User: The target is RelG, a bacterial toxin, and the binder is a nanobody.

Target sequence: MTYKLSISRKAQKQLAKLPANDYKKVKQTILDLADEPRPAGSKKLKGRNGWRVRQGDYRIIYDIEDDVLVVTVLDAGHRKDIYKK

Starting nanobody: EVQLVESGGGVVQPGRSLRLSCAASGFPIGMILTHWVRQAPGKGLEWIGNIDILGSTDYNPSLKSLVTISRDDSTNTLYLQMNSLRAEDTAIYYCARDNVDDLDSDDDLYWGKGTLVTVSS

A model of the two together, with the target as the first chain:
């Protein structure tokens, strides 16, 4: 069962700022969500809607809509940017 | 340095088709959201559509049946296919790329210099 992927304009800008190797790895992790939206190590977020997967020091925040088979990537950021004072 | 160079414009007869190219340098064309925009003589800017990093396209509803945006990552080139050209399609055609420095602004783009398409009636 393959989900349709969508990616927010903000997340695209976030990915574009990454070094080339990191960009490739994070984009591949996003692409893989189409075939398995809840891979090993994924977590449902607390305190907000959505899910999170990791790729190295990066976090990908996304929504899953199982009834229409859509995964929407909302944010992709470095773990240090998630932790704010 | 980020650069976008449009080509393929010129004079074309009504009813014909034309494919415009946008050659990117300084960044991989598939890395970020890219757009086509046009400006007819004496008019404001009209957004044609865009293509995202996943290859998904979104179009101005008034133009959707007449245009197709595509991208070739191996040649670092964005394309605009235009069909059934009309006199009102006469315009300068621009490609543009999102600016990554402001995550919250969608109107601060990197622009090409444009290519003129003239549809002679």
């Amino acid at each position: 069962m393959t989900y349709k992927l969508s990616i927010s304009r903000k997340a695209q800008k976030q990915l574009a700022k990454l070094p080339a190797n990191d960009y490739k790895k994070v984009k591949q992790t996003i692409l893989d969500l189409a075939d398995e939206p809840r891979p090993a190590g994924s977590k449902k977020l607390k305190g907000r809607n959505g899910w999170r997967v990791r790729q190295g020091d990066y976090r990908i925040i996304y929504d899953i809509e199982d009834d229409v088979l859509v995964v929407t990537v909302l944010d992709a950021g470095h773990r240090k940017d998630i932790y704010k004072k | 340095e980020v650069q976008l160079v449009e080509s393929g414009g010129g004079v074309v007869q009504p009813g014909r088709s034309l494919r415009l190219s946008c050659a990117a340098s300084g960044f991989p064309i598939g890395m970020i959201l890219t757009h086509w925009v046009r400006q007819a003589p004496g008019k404001g800017l009209e957004w044609i559509g865009n293509i995202d990093i996943l290859g998904s396209t979104d179009y101005n509803p008034s133009l959707k049946s007449l245009v197709t945006i595509s991208r070739d990552d191996s040649t670092n080139t964005l394309y605009l296919q235009m069909n059934s050209l009309r006199a009102e399609d006469t315009a300068i055609y621009y490609c543009a790329r999102d600016n990554v420095d402001d995550l919250d602004s969608d109107d601060d783009l990197y622009w090409g210099k444009g290519t003129l398409v003239t549809v002679s009636s």

Where is the site?

Advisor: It spans a target strand, Leu5 to Ile7, and a helical surface rich in basic residues, including Arg9, Lys13 and Lys17. All structures and outcomes here come from prediction, not from measurement. Numbering runs sequentially along each chain rather than by an antibody scheme. Each step mutates the nanobody and is compared with the parent, the best design so far.

User: What does p.Asp52Ser do in CDR2?

Advisor: It is predicted to bind far more weakly. Binder Asp52 only grazes target Ile7 and Gln12, yet the serine variant cannot be placed reliably. Such light contacts do not explain the loss.

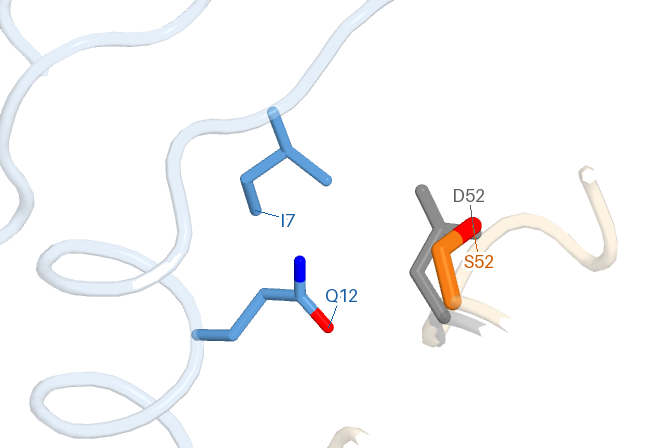
Mutation p.Asp52Ser overlaid on the parent's pose, with the old side chain gray, the new one orange, and target Ile7 and Gln12 blue. Here and below, any dashes link polar atoms that lie close in one sampled model; the text follows the consensus of the predictions, so the two can differ.

User: And p.Met31Phe with p.Asp98Trp?

Advisor: The pair comes out far behind in the prediction. In CDR1, Met31 rests against target Ala16 and Tyr23, while Asp98 in CDR3 forms a salt bridge with target Arg9. The variant has no dependable pose. Added bulk or lost charge could be responsible.

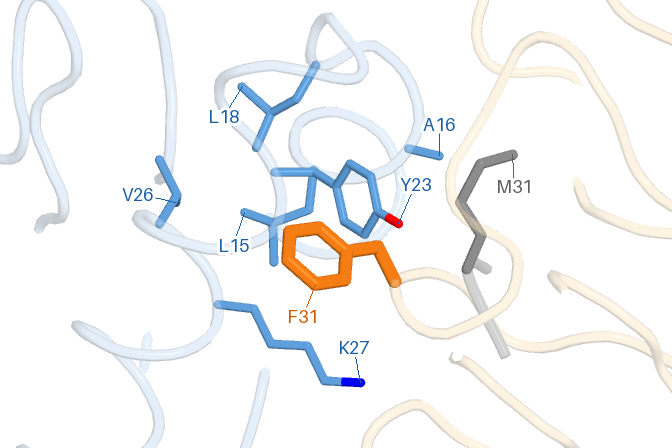
Mutation p.Met31Phe among target residues including Ala16, Tyr23 and Lys27.

User: What about p.Leu103Tyr in CDR3?

Advisor: It is predicted to destabilize the complex greatly. Binder Leu103 lies against target Lys13 and Gln14, and with tyrosine the docking becomes uncertain. Leucine may fit along their side-chain carbons better than a larger, rigid ring.

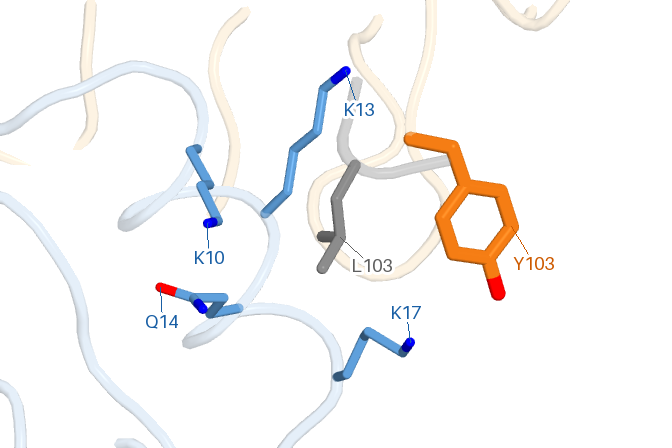
Mutation p.Leu103Tyr on the parent's pose, beside target Lys10, Lys13, Gln14 and Lys17.

User: How do p.Met31Leu and p.Ile53Trp fare together?

Advisor: They are predicted to impair binding severely. The backbone of binder Met31 hydrogen-bonds to target Tyr23. Ile53 in CDR2 nestles against target Ile7 and Gln12, with backbone hydrogen bonds to Gln12 and Lys27. No trustworthy arrangement emerges for the variant. Tryptophan may be too large, but this step does not separate the mutations.

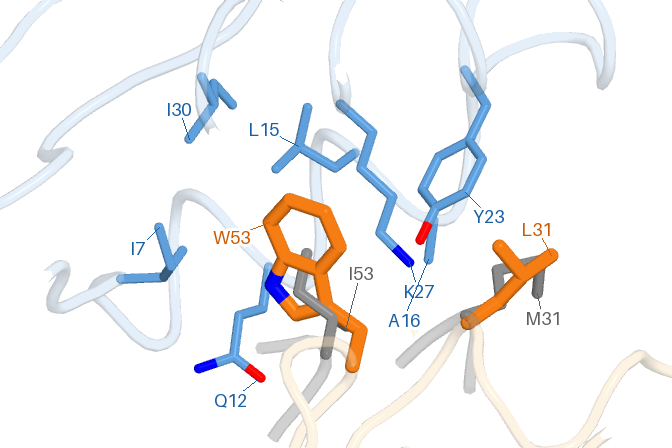
Mutations p.Ile53Trp and p.Met31Leu near target Ile7, Gln12, Ala16 and Tyr23.

User: What happens with p.Asp102Tyr in CDR3?

Advisor: It is predicted to bind more tightly and becomes the parent. Both aspartate and tyrosine make a backbone hydrogen bond to target Lys13, so the contacts do not explain the gain. One possibility is that removing a charge from this very acidic loop eases repulsion within it.

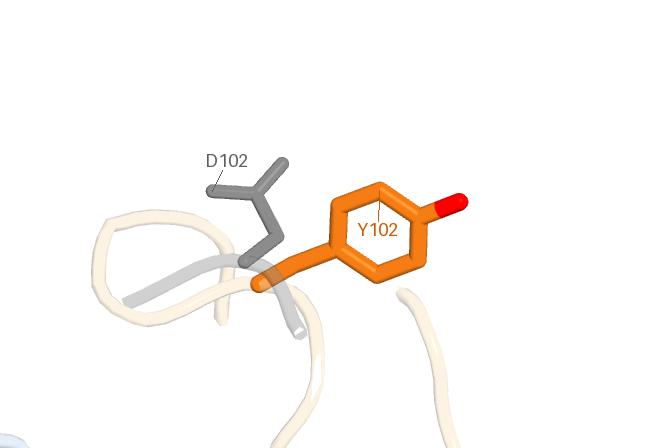
Mutation p.Asp102Tyr, with no target residue near enough to draw.

User: What does p.Asp98Asn do?

Advisor: It comes out far behind the new parent in the prediction. Binder Asp98 sits against target Arg9 and Lys13 and pairs with the charge of Arg9. Asparagine is similar in shape but neutral, and it yields no reliable pose, which suggests that the negative charge matters here.

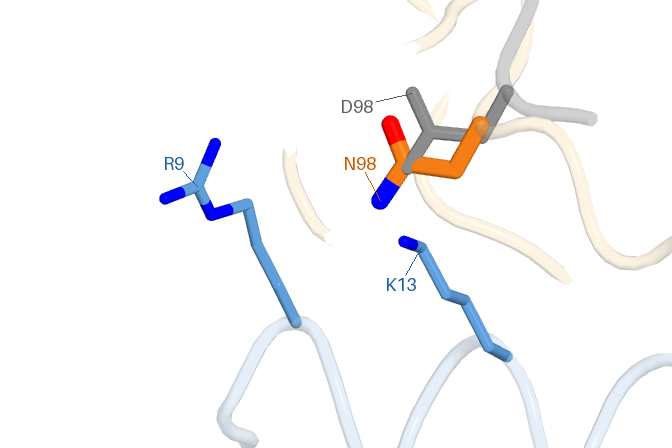
Mutation p.Asp98Asn beside target Arg9 and Lys13.

User: And p.Asp98Gln combined with p.Asp106Arg?

Advisor: This step is predicted to destabilize the complex severely. Alongside the Asp98 contact, Asp106 in CDR3 forms salt bridges with target Arg9 and Lys13. The variant cannot be docked with confidence. Neutralizing one acid and reversing the other probably spoils the charge match, though their separate effects are unknown.

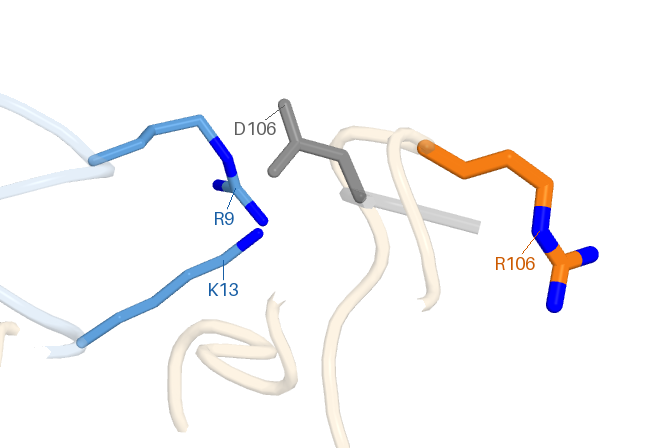
Mutation p.Asp106Arg beside target Arg9 and Lys13.

User: How does p.Ser105Asn fare in CDR3?

Advisor: The variant is predicted to bind much more weakly. Binder Ser105 makes a backbone hydrogen bond to target Lys13, and with asparagine the placement is uncertain. A backbone bond could in principle survive the swap, so the cause is unclear.

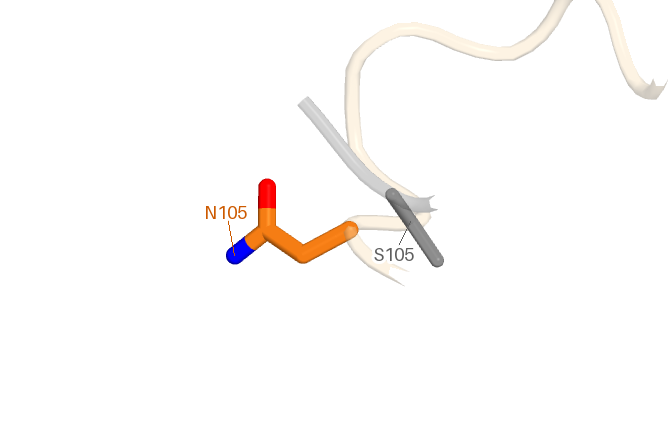
Mutation p.Ser105Asn, with no target residue close enough to show.

User: What about p.Ile32Phe in CDR1?

Advisor: It is predicted to impair binding greatly. Binder Ile32 fits against Gln12, Lys13 and Ala16 on the target helix, whereas the phenylalanine variant finds no convincing pose. The ring may need more room than this surface leaves.

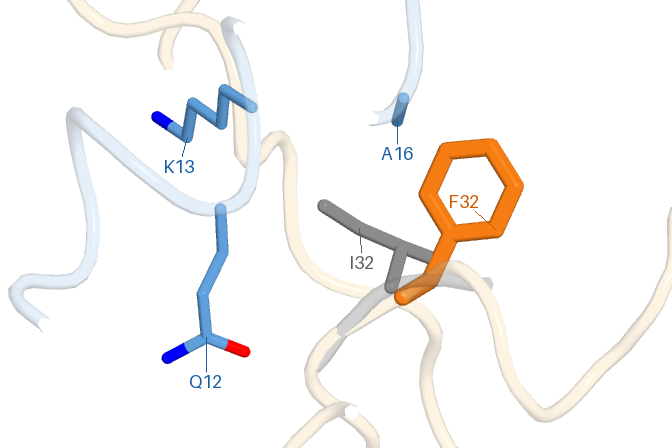
Mutation p.Ile32Phe on the parent's pose, with target Gln12, Lys13 and Ala16.

User: What does p.Asn99Glu do in CDR3?

Advisor: In the prediction, it comes out far behind. Binder Asn99 only brushes target Lys13. An acid might seem suited to a neighboring lysine, but there is no reliable structure to support such a pairing.

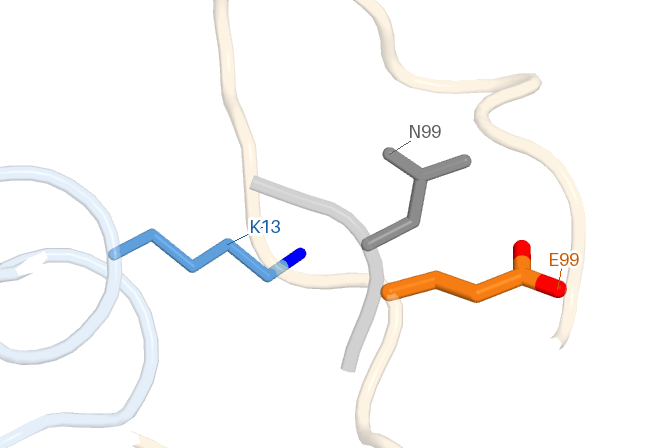
Mutation p.Asn99Glu on the parent's pose, near target Lys13.

User: And the opposite charge, p.Asn99Arg?

Advisor: It too is predicted to bind far more weakly. The light contact with target Lys13 gives way to an uncertain pose. Repulsion cannot account for glutamate as well, so the loop may simply accommodate asparagine better than either.

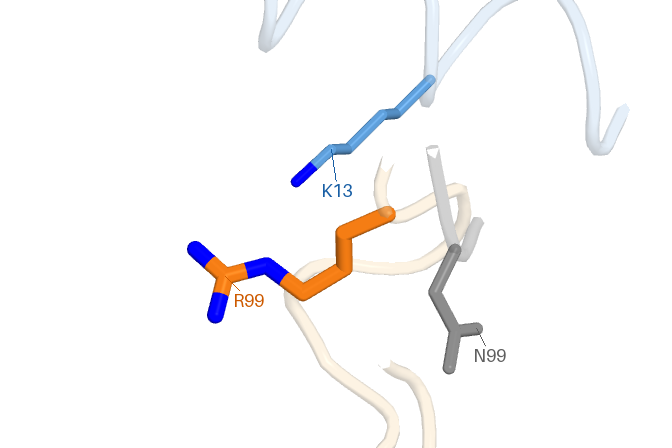
Mutation p.Asn99Arg on the parent's pose, near target Lys13.

User: What happens with p.Ile53Val?

Advisor: It is predicted to destabilize the complex greatly. Valine keeps the branching of isoleucine but is a carbon smaller, and the variant has no dependable placement. The fit against target Ile7 and Gln12 may require isoleucine's full shape.

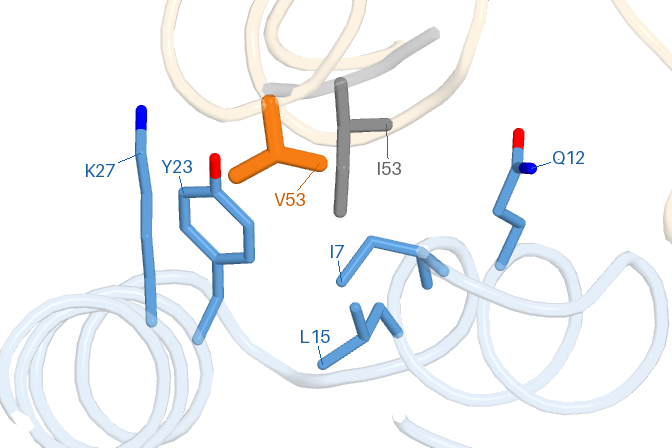
Mutation p.Ile53Val among target Ile7, Gln12, Leu15, Tyr23 and Lys27.

User: How about p.Leu103Ile with p.Leu109Asn, both in CDR3?

Advisor: Together they come out far behind in the prediction. Binder Leu103 leans on target Lys13 and Gln14, while Leu109 scarcely reaches target Arg9. The variant's contacts cannot be assigned. Altered branching at 103 or lost hydrophobicity at 109 might unsettle the loop.

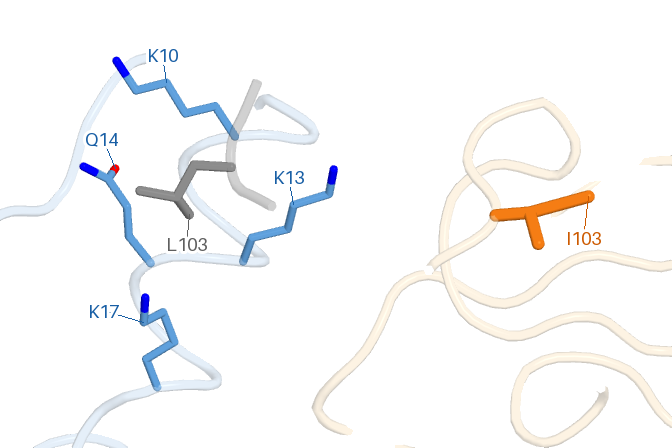
Mutation p.Leu103Ile on the parent's pose, with target Lys10, Lys13, Gln14 and Lys17.

User: And p.Ile53Leu with p.Leu54Val in CDR2?

Advisor: These are predicted to impair binding severely. Binder Leu54 covers the target strand from Leu5 to Ile7, next to where Ile53 meets target Ile7 and Gln12. Both replacements are hydrophobic, yet no credible pose results, suggesting that shape matters at one or both positions.

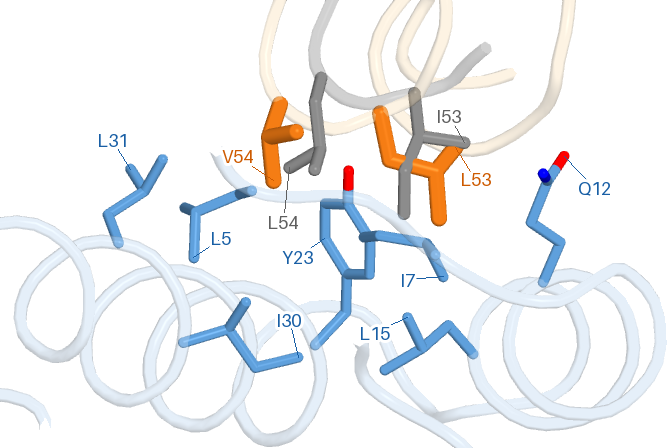
Mutations p.Ile53Leu and p.Leu54Val among target residues including Leu5, Ile7 and Gln12.

User: What does p.Asn99Asp do?

Advisor: It is predicted to bind much more weakly. Aspartate nearly matches asparagine in size, but the docking is again unreliable. The faint contact with target Lys13 does not explain why glutamate, arginine and aspartate all fare poorly. Perhaps the neutral amide helps shape CDR3.

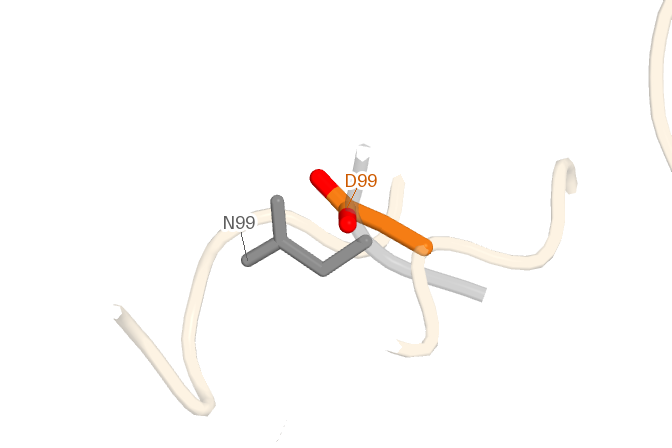
Mutation p.Asn99Asp, with no target residue within drawing range.

User: How do p.Asp98Arg and p.Val100Gln fare?

Advisor: The combination is predicted to destabilize the complex greatly. It puts a positive charge where binder Asp98 pairs with target Arg9, and a polar group where Val100 in CDR3 touches target Lys17. No reliable pose remains. Losing the acid may be enough, as with p.Asp98Asn, so the effect of glutamine is unknown.

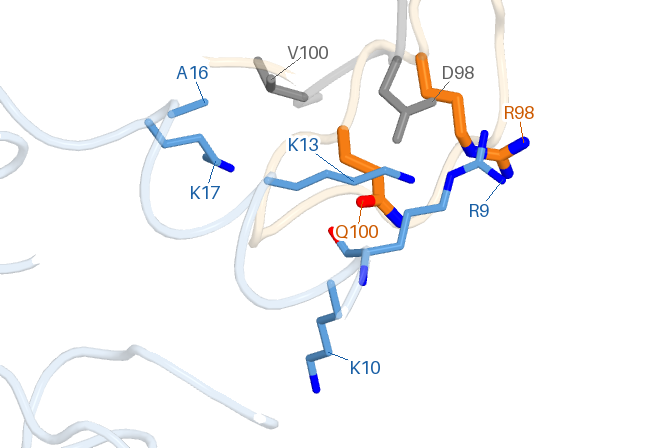
Mutations p.Val100Gln and p.Asp98Arg on the parent's pose, near target Arg9, Lys13 and Lys17.

User: What about p.Ser56Asn in CDR2 with p.Ser105Asn?

Advisor: The pair is predicted to improve binding, and both mutations join Tyr102 in the parent. Binder Ser56 only skims target Leu5, whereas Asn56 hydrogen-bonds to its backbone, plausibly because the longer side chain reaches the strand. Asn105 keeps the backbone bond to target Lys13. Since p.Ser105Asn alone falls far behind on the same parent, Asn56 makes the difference between those variants, although its effect without Asn105 is untested.

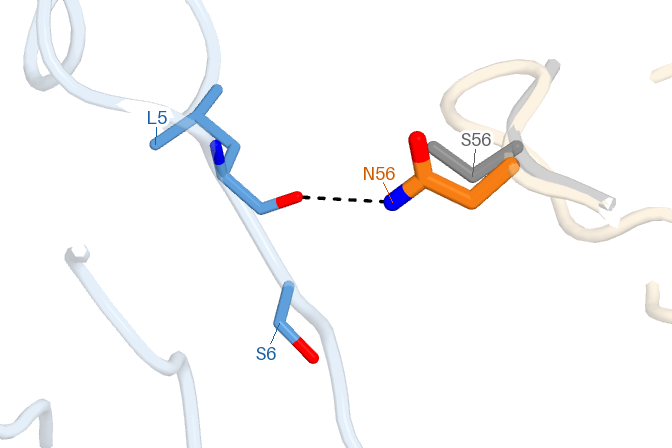
Mutation p.Ser56Asn beside target Leu5 and Ser6.

User: What does p.Ile53Leu do by itself?

Advisor: It comes out far behind this parent in the prediction. Binder Ile53 still sits against target Ile7 and Gln12, while the leucine variant cannot be placed with confidence. The two side chains are isomers, so the position of the branch probably matters.

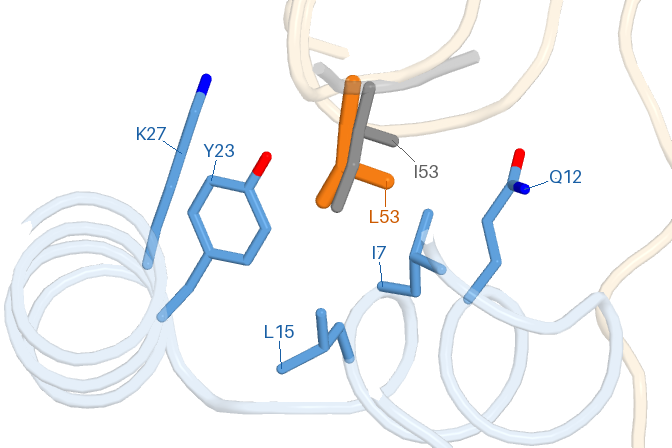
Mutation p.Ile53Leu among target Ile7, Gln12, Leu15, Tyr23 and Lys27.

User: And p.Val100Pro?

Advisor: It is predicted to stabilize the complex and is carried forward. In the parent, Val100 rests on target Lys17, while Pro100 lies against Lys13, Ala16 and Lys17. Its compact ring appears to suit this helix face and may also stiffen CDR3.

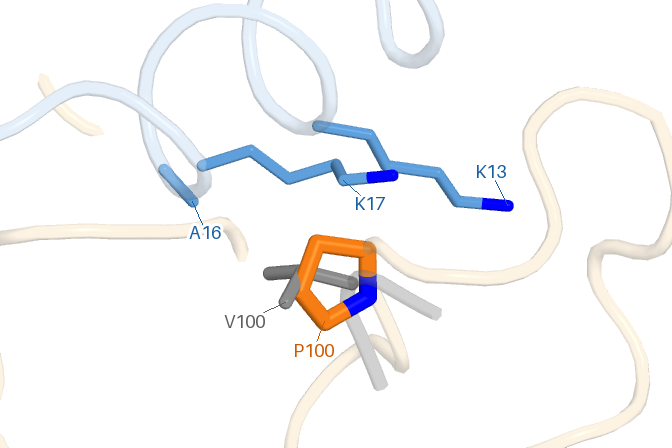
Mutation p.Val100Pro beside target Lys13, Ala16 and Lys17.

User: Which design is best overall?

Advisor: The one carrying p.Ser56Asn, p.Val100Pro, p.Asp102Tyr and p.Ser105Asn. It is predicted to bind far more tightly than the start, with a confidently modelled interface.

Final nanobody: EVQLVESGGGVVQPGRSLRLSCAASGFPIGMILTHWVRQAPGKGLEWIGNIDILGNTDYNPSLKSLVTISRDDSTNTLYLQMNSLRAEDTAIYYCARDNPDYLDNDDDLYWGKGTLVTVSS

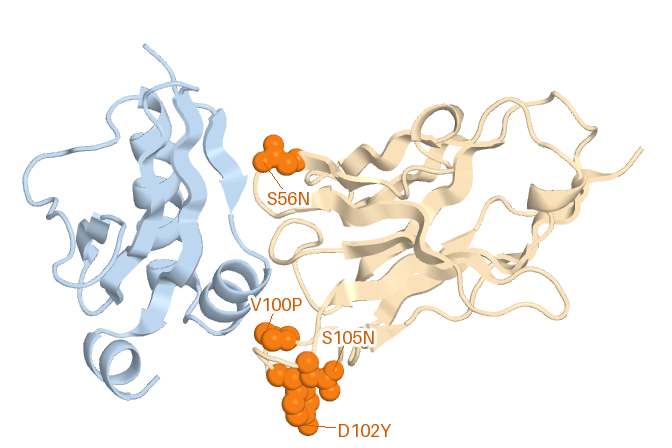
The whole final complex, with the target pale blue, the binder pale orange, and side chains that differ from the start as orange spheres.

User: What does this target want from a binder?

Advisor: The predictions favor acids at binder positions 98 and 106, facing target Arg9 and Lys13, with the clearest evidence for Asp98. Binder Leu33 and His35 also meet Arg9, but no step varies them.

Around those charges, they favor closely fitting nonpolar side chains: Met31, Ile32, Pro100 and Leu103 on the target's helical surface, and Ile53 and Leu54 toward its strand. Met31 and Leu54 change only in pairs, so their requirements are less certain. The favored design also has the Asn56 amide reaching the backbone of target Leu5, while Tyr102 and Asn105 hold target Lys13 through backbone bonds. Asn105 is supported only alongside Asn56.

The predictions argue against removing the charge at binder position 98, adding charge at 99, placing serine at 52, or using phenylalanine at 32 or tyrosine at 103. At 53 they favor isoleucine even over its close relatives, valine and leucine.